# Substitutions in a minibinder against a PemK/MazF family toxin

The target, a type II toxin-antitoxin system PemK/MazF family toxin from Caulobacteraceae: MTPARGEIWVVAEKGPYTNKPRPALLIQAEGLDDHASLQFCLITSDPEARQDVFFRLPVEPTEANGLEAASTIQIDKVVTIRRDRVQTRCGVLEETLLGEVNAALIAFQGLG

The starting binder, 93 residues long: MALRNLSKKQRREEKSFAEGTQLVIDRVARHVDAARARGDLALMRQILVYSRNLRDGVRPPLEGASPQSNRVLANAQALVERAERIVAELERQ

This is the structural model for those sequences.
Amino acid sequence: MTPARGEIWVVAEKGPYTNKPRPALLIQAEGLDDHASLQFCLITSDPEARQDVFFRLPVEPTEANGLEAASTIQIDKVVTIRRDRVQTRCGVLEETLLGEVNAALIAFQGLG
Amino acid sequence: MALRNLSKKQRREEKSFAEGTQLVIDRVARHVDAARARGDLALMRQILVYSRNLRDGVRPPLEGASPQSNRVLANAQALVERAERIVAELERQ
């Protein structure tokens, strides 16, 4: 299965004190996803990391997106994950929310 | 003159971006209100940078902007102008 932009996948992020798989939003452009690594925005349900920060995007769990709890898309935390650490597909982010992510990435990264 | 041959997917993505941009504007506006109430100049300066980048990212198509895109651009510009006034206000304190 080839991951597509806007999908939410469980990924294993490297860290000395966490081996927990976590959801992440695939932001790599469609058609560029055949490489050994894929780029994601991290998603967190940690209440402290979900503090109201103007450039981070809250998202509620839905059947479509497959999240288990109220979460935050951390558009400031773009990570590159090896393909063999991309595990299972949770779901697909709703198109309006993906548009919000796109606008926020452009604003945060100064791409306008 | 001919419109670019946008796919249905590309048209949907453009509409989604305009709608999403408006949601970002609304979210930032709430943070502006809170930052102003606290007198948080450092936060307001960050918001201003973000808001200007957001506005600059809303570019009208070369072949004419949709009414929705024009409205979103106007709202983004209004957000920038509001943030500029607040920064100036806080700098005077």

The site combined a helical stretch of the target, E95 to F108, with the neighbouring segment D52 to P58. The helix offered acidic E95 and E100, then the nonpolar A103, I106, A107 and F108, while a loop contributed aromatic F54 and F55. Binder helix 1 ran along the target helix to that loop, and binder helix 2 covered the loop's rings and the area around target A107.

All structures here were computed rather than measured, and each change in binding reflects how a structure prediction model scored the interface.

## 1. Position 2

The first mutant, A to E at position 2, was predicted to be harmless but brought no gain. Neither side chain made lasting contact with the target from this binder loop. The starting design remained the current lead.

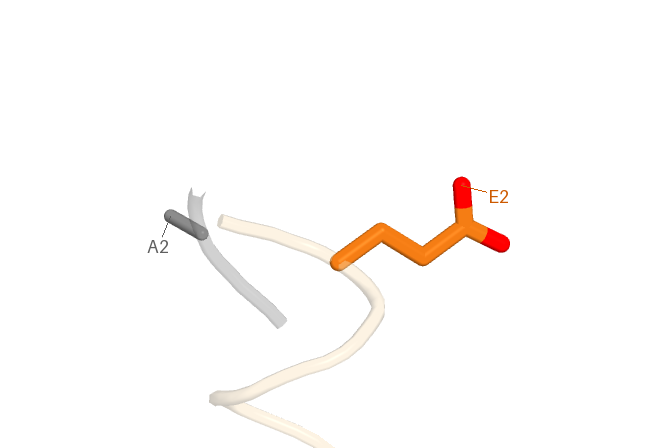
A to E at position 2, with the old binder laid onto the new pose, the old side chain gray and the new orange, and no target residue (otherwise blue) near enough to draw. These views use one predicted model apiece and draw its polar contacts as dashes; the text goes by what most predictions agree on, which may be fewer bonds.

## 2. Positions 23, 27, 53 and 57

Combining L to M at position 23, R to H at 27, N to H at 53 and G to V at 57 was predicted to be very damaging. Binder H27 found backbone hydrogen bonds to target V53 and R56, but lacked arginine's salt bridge to E100. Binder H53 lost the hydrogen bond to the backbone of target A107. Extra packing by binder M23 and V57 apparently could not compensate, although no single substitution could be blamed.

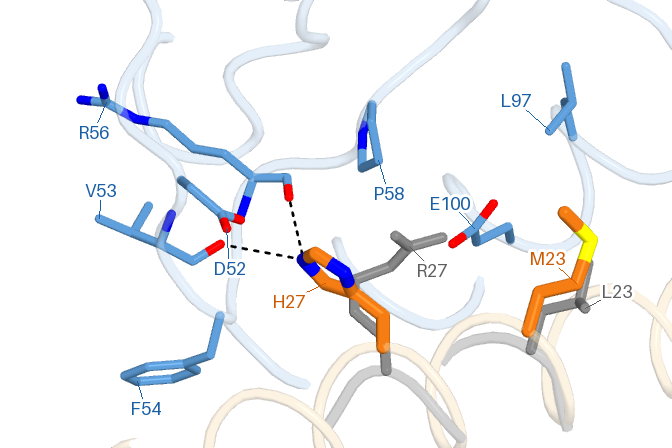
R to H at position 27 and L to M at 23, near target V53, F54, R56, L97 and E100.

## 3. Positions 9, 12, 24 and 50

A mutant with K to R at position 9, R to K at 12, V to A at 24 and Y to D at 50 was far inferior by the score. It could not be placed reliably on the target. The first two substitutions preserved charge, whereas the others removed bulk that had rested against target E100 and the F54 patch, making them likelier culprits.

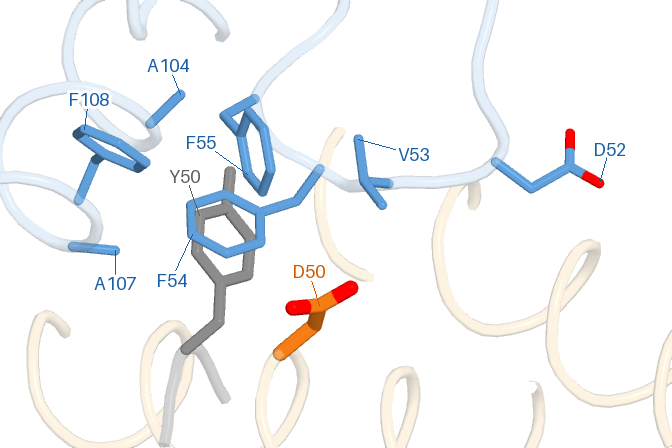
Y to D at position 50, with target F54, F55, A107 and F108.

## 4. Position 53

N to G at position 53 was predicted to be tolerated, leaving the current lead unchanged. This helix 2 residue lost its hydrogen bond to the backbone of target A107 and its packing on G110, while binder Y50 gained contact with target A104. The hydrogen bond therefore looked dispensable.

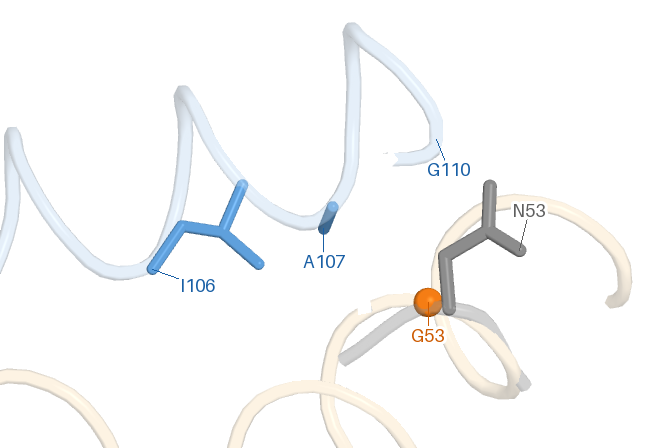
N to G at position 53, beside target I106, A107 and G110.

## 5. Position 50

Y to N at position 50 was predicted to be severely harmful. From helix 2, the tyrosine had spanned target F54, F55, A107 and F108, linking the loop and helix portions of the site. With asparagine, no dependable binding pose emerged. A small polar amide probably could not replace a broad ring on this hydrophobic surface.

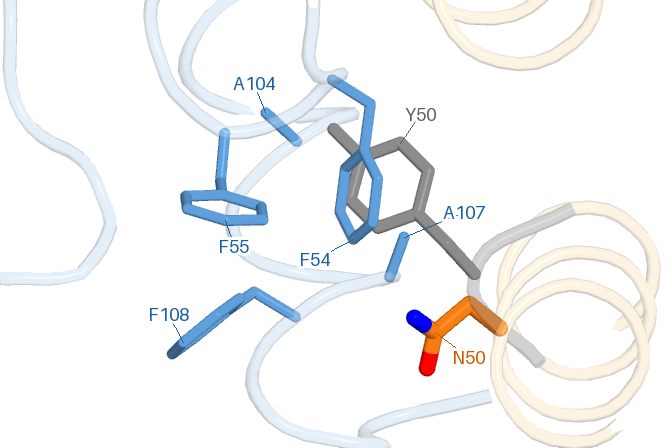
Y to N at position 50, among target F54, F55, A104, A107 and F108.

## 6. Position 27

With R to T at position 27, the binder was inferior by the score. The arginine had extended from helix 1 across target L57 and P58 and formed a salt bridge with E100. Threonine only grazed target F54 and E100, suggesting that reach, charge or both mattered.

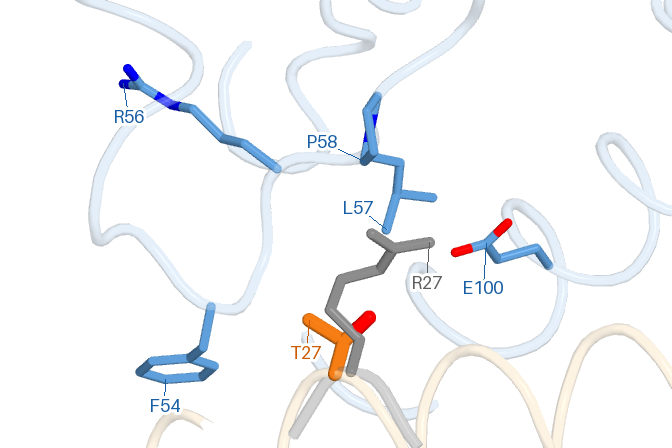
R to T at position 27, with target F54, L57, P58 and E100.

## 7. Positions 10, 16, 45 and 47

Together, Q to E at position 10, S to P at 16, R to Q at 45 and I to L at 47 were predicted to be advantageous, and this mutant became the current lead. Binder positions 10 and 45 had no stable target contact before or after, and L47 lay against target F54 as isoleucine had. Binder P16 still touched target E95, without serine's hydrogen bond. Elsewhere, binder R27 gained packing on target F54, and binder R12 lost its salt bridge to target E95. These contacts did not clearly explain the gain or single out one substitution.

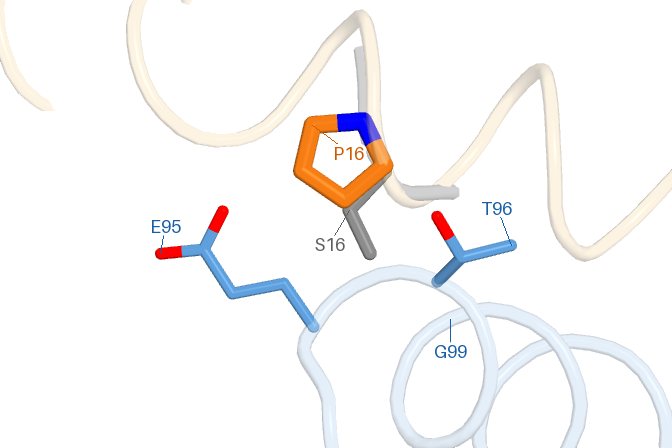
S to P at position 16, near target E95, T96 and G99.

## 8. Position 58

V to T at position 58 was predicted to be harmful relative to the new lead. Neither residue consistently touched the target, so the contacts offered no explanation. The added hydroxyl may have disturbed the binder's own packing around helix 2.

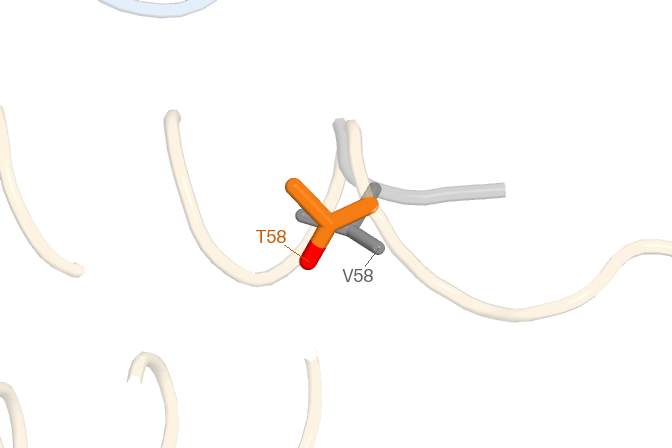
V to T at position 58, with no target residue close enough to show.

## 9. Positions 20, 50, 53 and 54

G to S at position 20, Y to W at 50, N to R at 53 and L to E at 54 gave a mutant that was greatly inferior by the score, with an uncertain pose. Binder L54 had covered target A103 and A107, an unpromising place for a carboxylate. Larger side chains at the other three positions might also have crowded the interface, but the effects could not be separated.

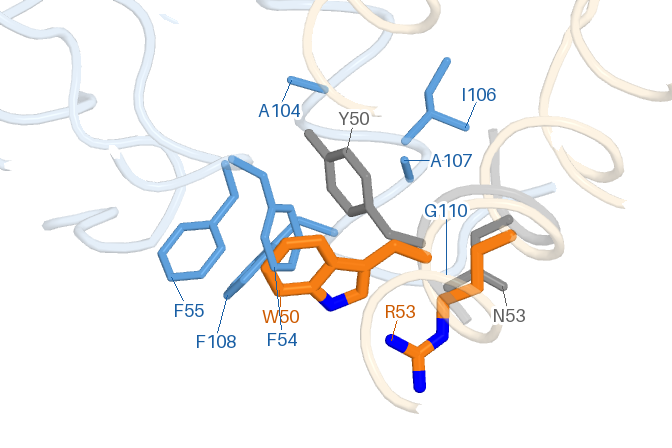
Y to W at position 50 and N to R at 53, laid onto the earlier design's pose near target F54, F55, A107 and G110.

## 10. Position 17

The prediction for F to D at position 17 was that it was damaging. The ring on helix 1 had covered target N102, A103 and I106, whereas aspartate only brushed N102. The loss of nonpolar coverage was the likely cause.

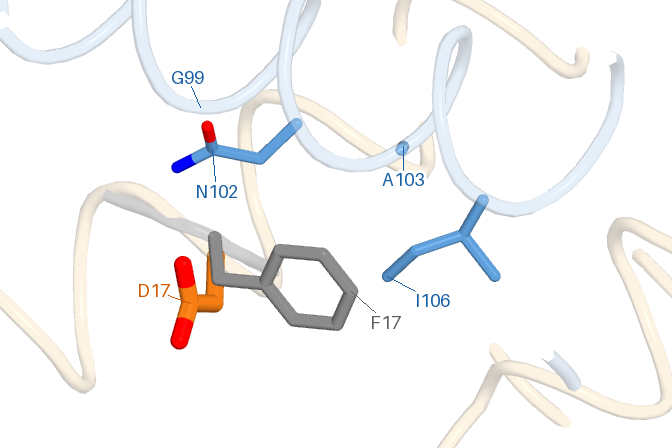
F to D at position 17, facing target G99, N102, A103 and I106.

## 11. Position 61

P to M at position 61 was superior by the score and was carried forward in the current lead. Neither residue held a persistent target contact, so direct packing did not account for the result. Proline lacks the backbone NH used in helical hydrogen bonds, and replacing it may have steadied helix 2.

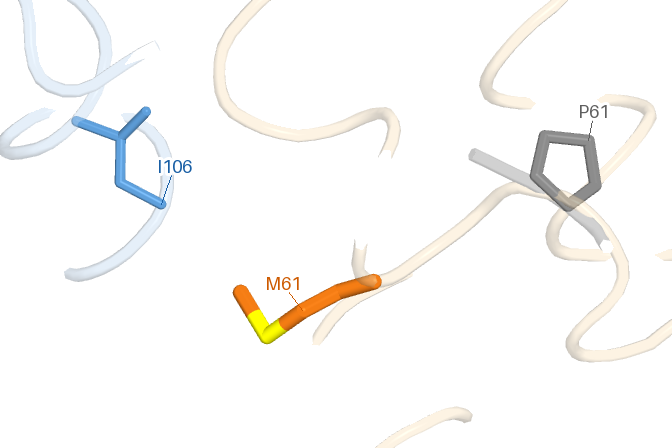
P to M at position 61, with the old binder laid onto the new pose near target I106.

## 12. Position 20

G to R at position 20 was predicted to be highly damaging. The glycine in helix 1 had lightly touched target T96, G99 and E100. Arginine gained a salt bridge and a backbone hydrogen bond with target E95, but binder P16 lost contact with that residue, and binder F17 came off target N102 and A103. The bulky side chain probably wedged apart closely fitting helices, costing more than its new bonds returned.

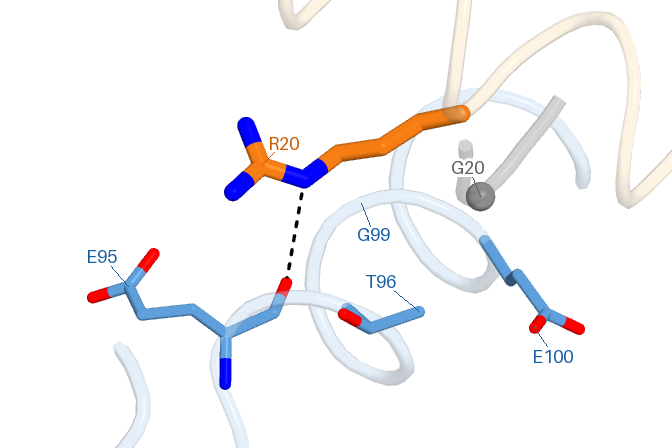
G to R at position 20, with target E95, T96, G99 and E100.

## 13. Positions 16, 19, 47 and 50

The combination of P to L at position 16, E to D at 19, L to Q at 47 and Y to K at 50 was predicted to be very harmful. No trustworthy pose was found. Two binder residues that had contacted target F54, L47 and Y50, became polar or charged. Given mutant 5, losing the tyrosine might alone have been enough.

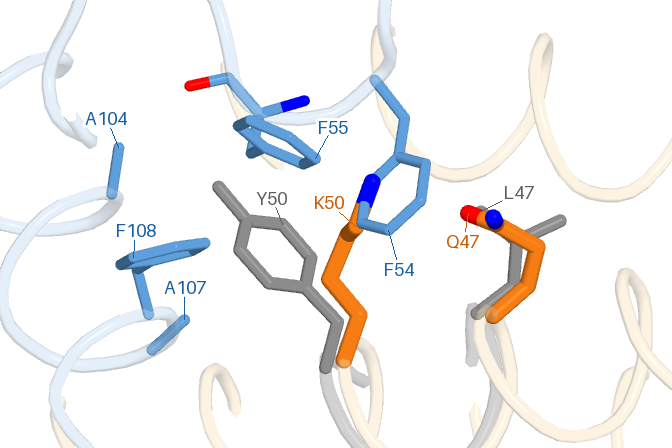
Y to K at position 50 and L to Q at 47, laid onto the earlier design's pose beside target F54, F55, A107 and F108.

## 14. Position 61

M to R at position 61 was about level with the current lead by the score, so methionine stayed. Arginine made only glancing contact with target N102. That two such different side chains performed alike supported the idea that the earlier gain came from removing proline.

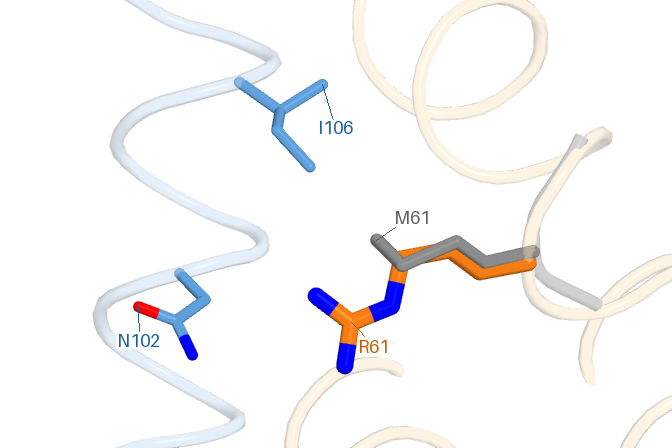
M to R at position 61, near target N102 and I106.

## 15. Position 31

H to F at position 31 was predicted to be tolerated, with no advantage, and was not kept. Phenylalanine preserved this helix 1 residue's packing on target D52, V53 and F54 but lost the hydrogen bond to D52. Binder R27 moved its salt bridge from target E100 to D52 and gained hydrogen bonds to the loop's backbone, which may have compensated.

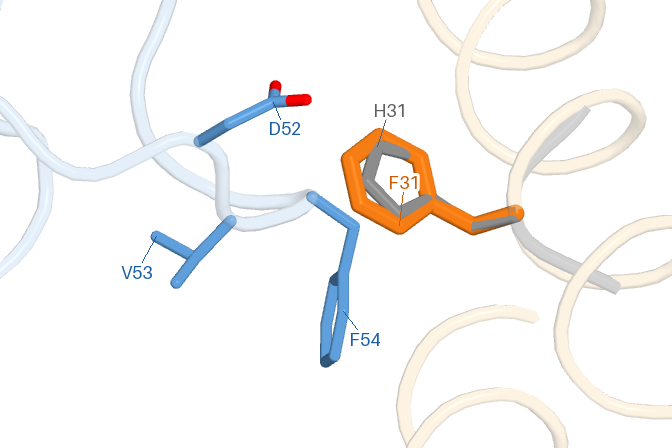
H to F at position 31, against target D52, V53 and F54.

## 16. Positions 17, 23, 47 and 61

F to P at position 17, L to I at 23, L to A at 47 and M to W at 61 left the binder far inferior by the score. Binder P17 touched target G99 in place of the N102, A103 and I106 patch, and binder A47 scarcely reached target F54. Binder P16 shifted from target E95 to I106, and binder E19 lost its hydrogen bond to target T96. Consecutive prolines may have distorted helix 1, though that effect was not isolated.

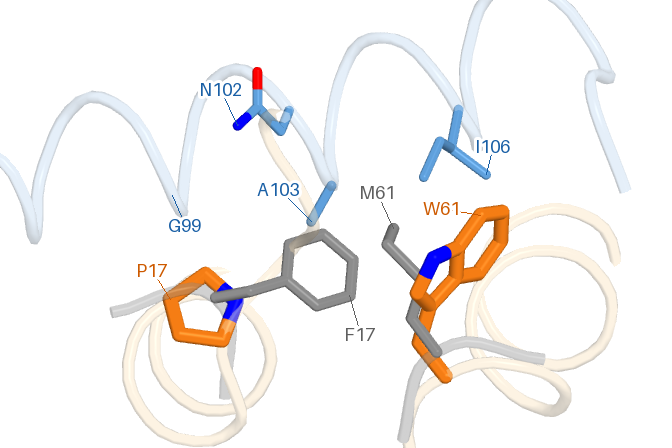
F to P at position 17 and M to W at 61, with target G99, N102, A103 and I106.

## The best design and what the predictions favored

Mutant 11 was the overall best, far superior to the start by the score and with a confidently predicted interface. It carried Q to E at position 10, S to P at 16, R to Q at 45, I to L at 47 and P to M at 61.

Its sequence: MALRNLSKKERREEKPFAEGTQLVIDRVARHVDAARARGDLALMQQLLVYSRNLRDGVRPMLEGASPQSNRVLANAQALVERAERIVAELERQ

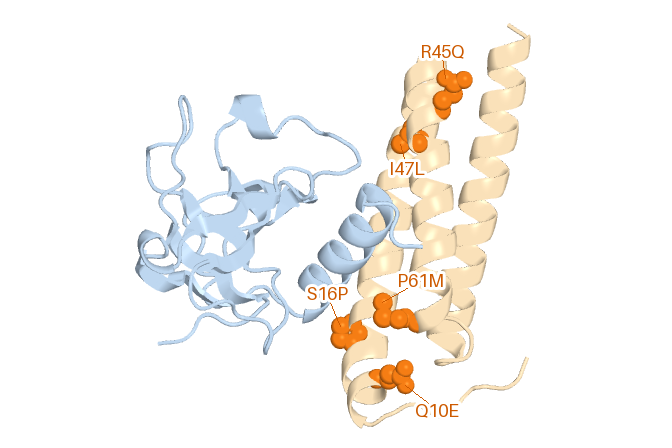
The final complex, with the target pale blue, the binder pale orange and side chains that differ from the start as orange spheres.

The predictions favored covering the target's nonpolar patches. Binder Y50 had the strongest support, spanning target F54, F55, A107 and F108, and every mutant that replaced it fared far worse. Around it, binder L43, Q46 and L47 enclosed target F54, and binder L54 covered target A103 and A107, although none was tested alone.

On binder helix 1, the preferred pattern was a large hydrophobic residue at 17, glycine at the close approach at 20, and a long, positive side chain at 27 within reach of target E100 or D52. Either histidine or phenylalanine served at 31. On helix 2, position 53 tolerated glycine, valine was preferred to threonine at 58, and methionine or arginine suited 61 better than proline.

The predictions argued against exchanging the rings at binder positions 17 and 50 for small polar groups, shortening 27, or putting a bulky residue at 20, even one that added a salt bridge.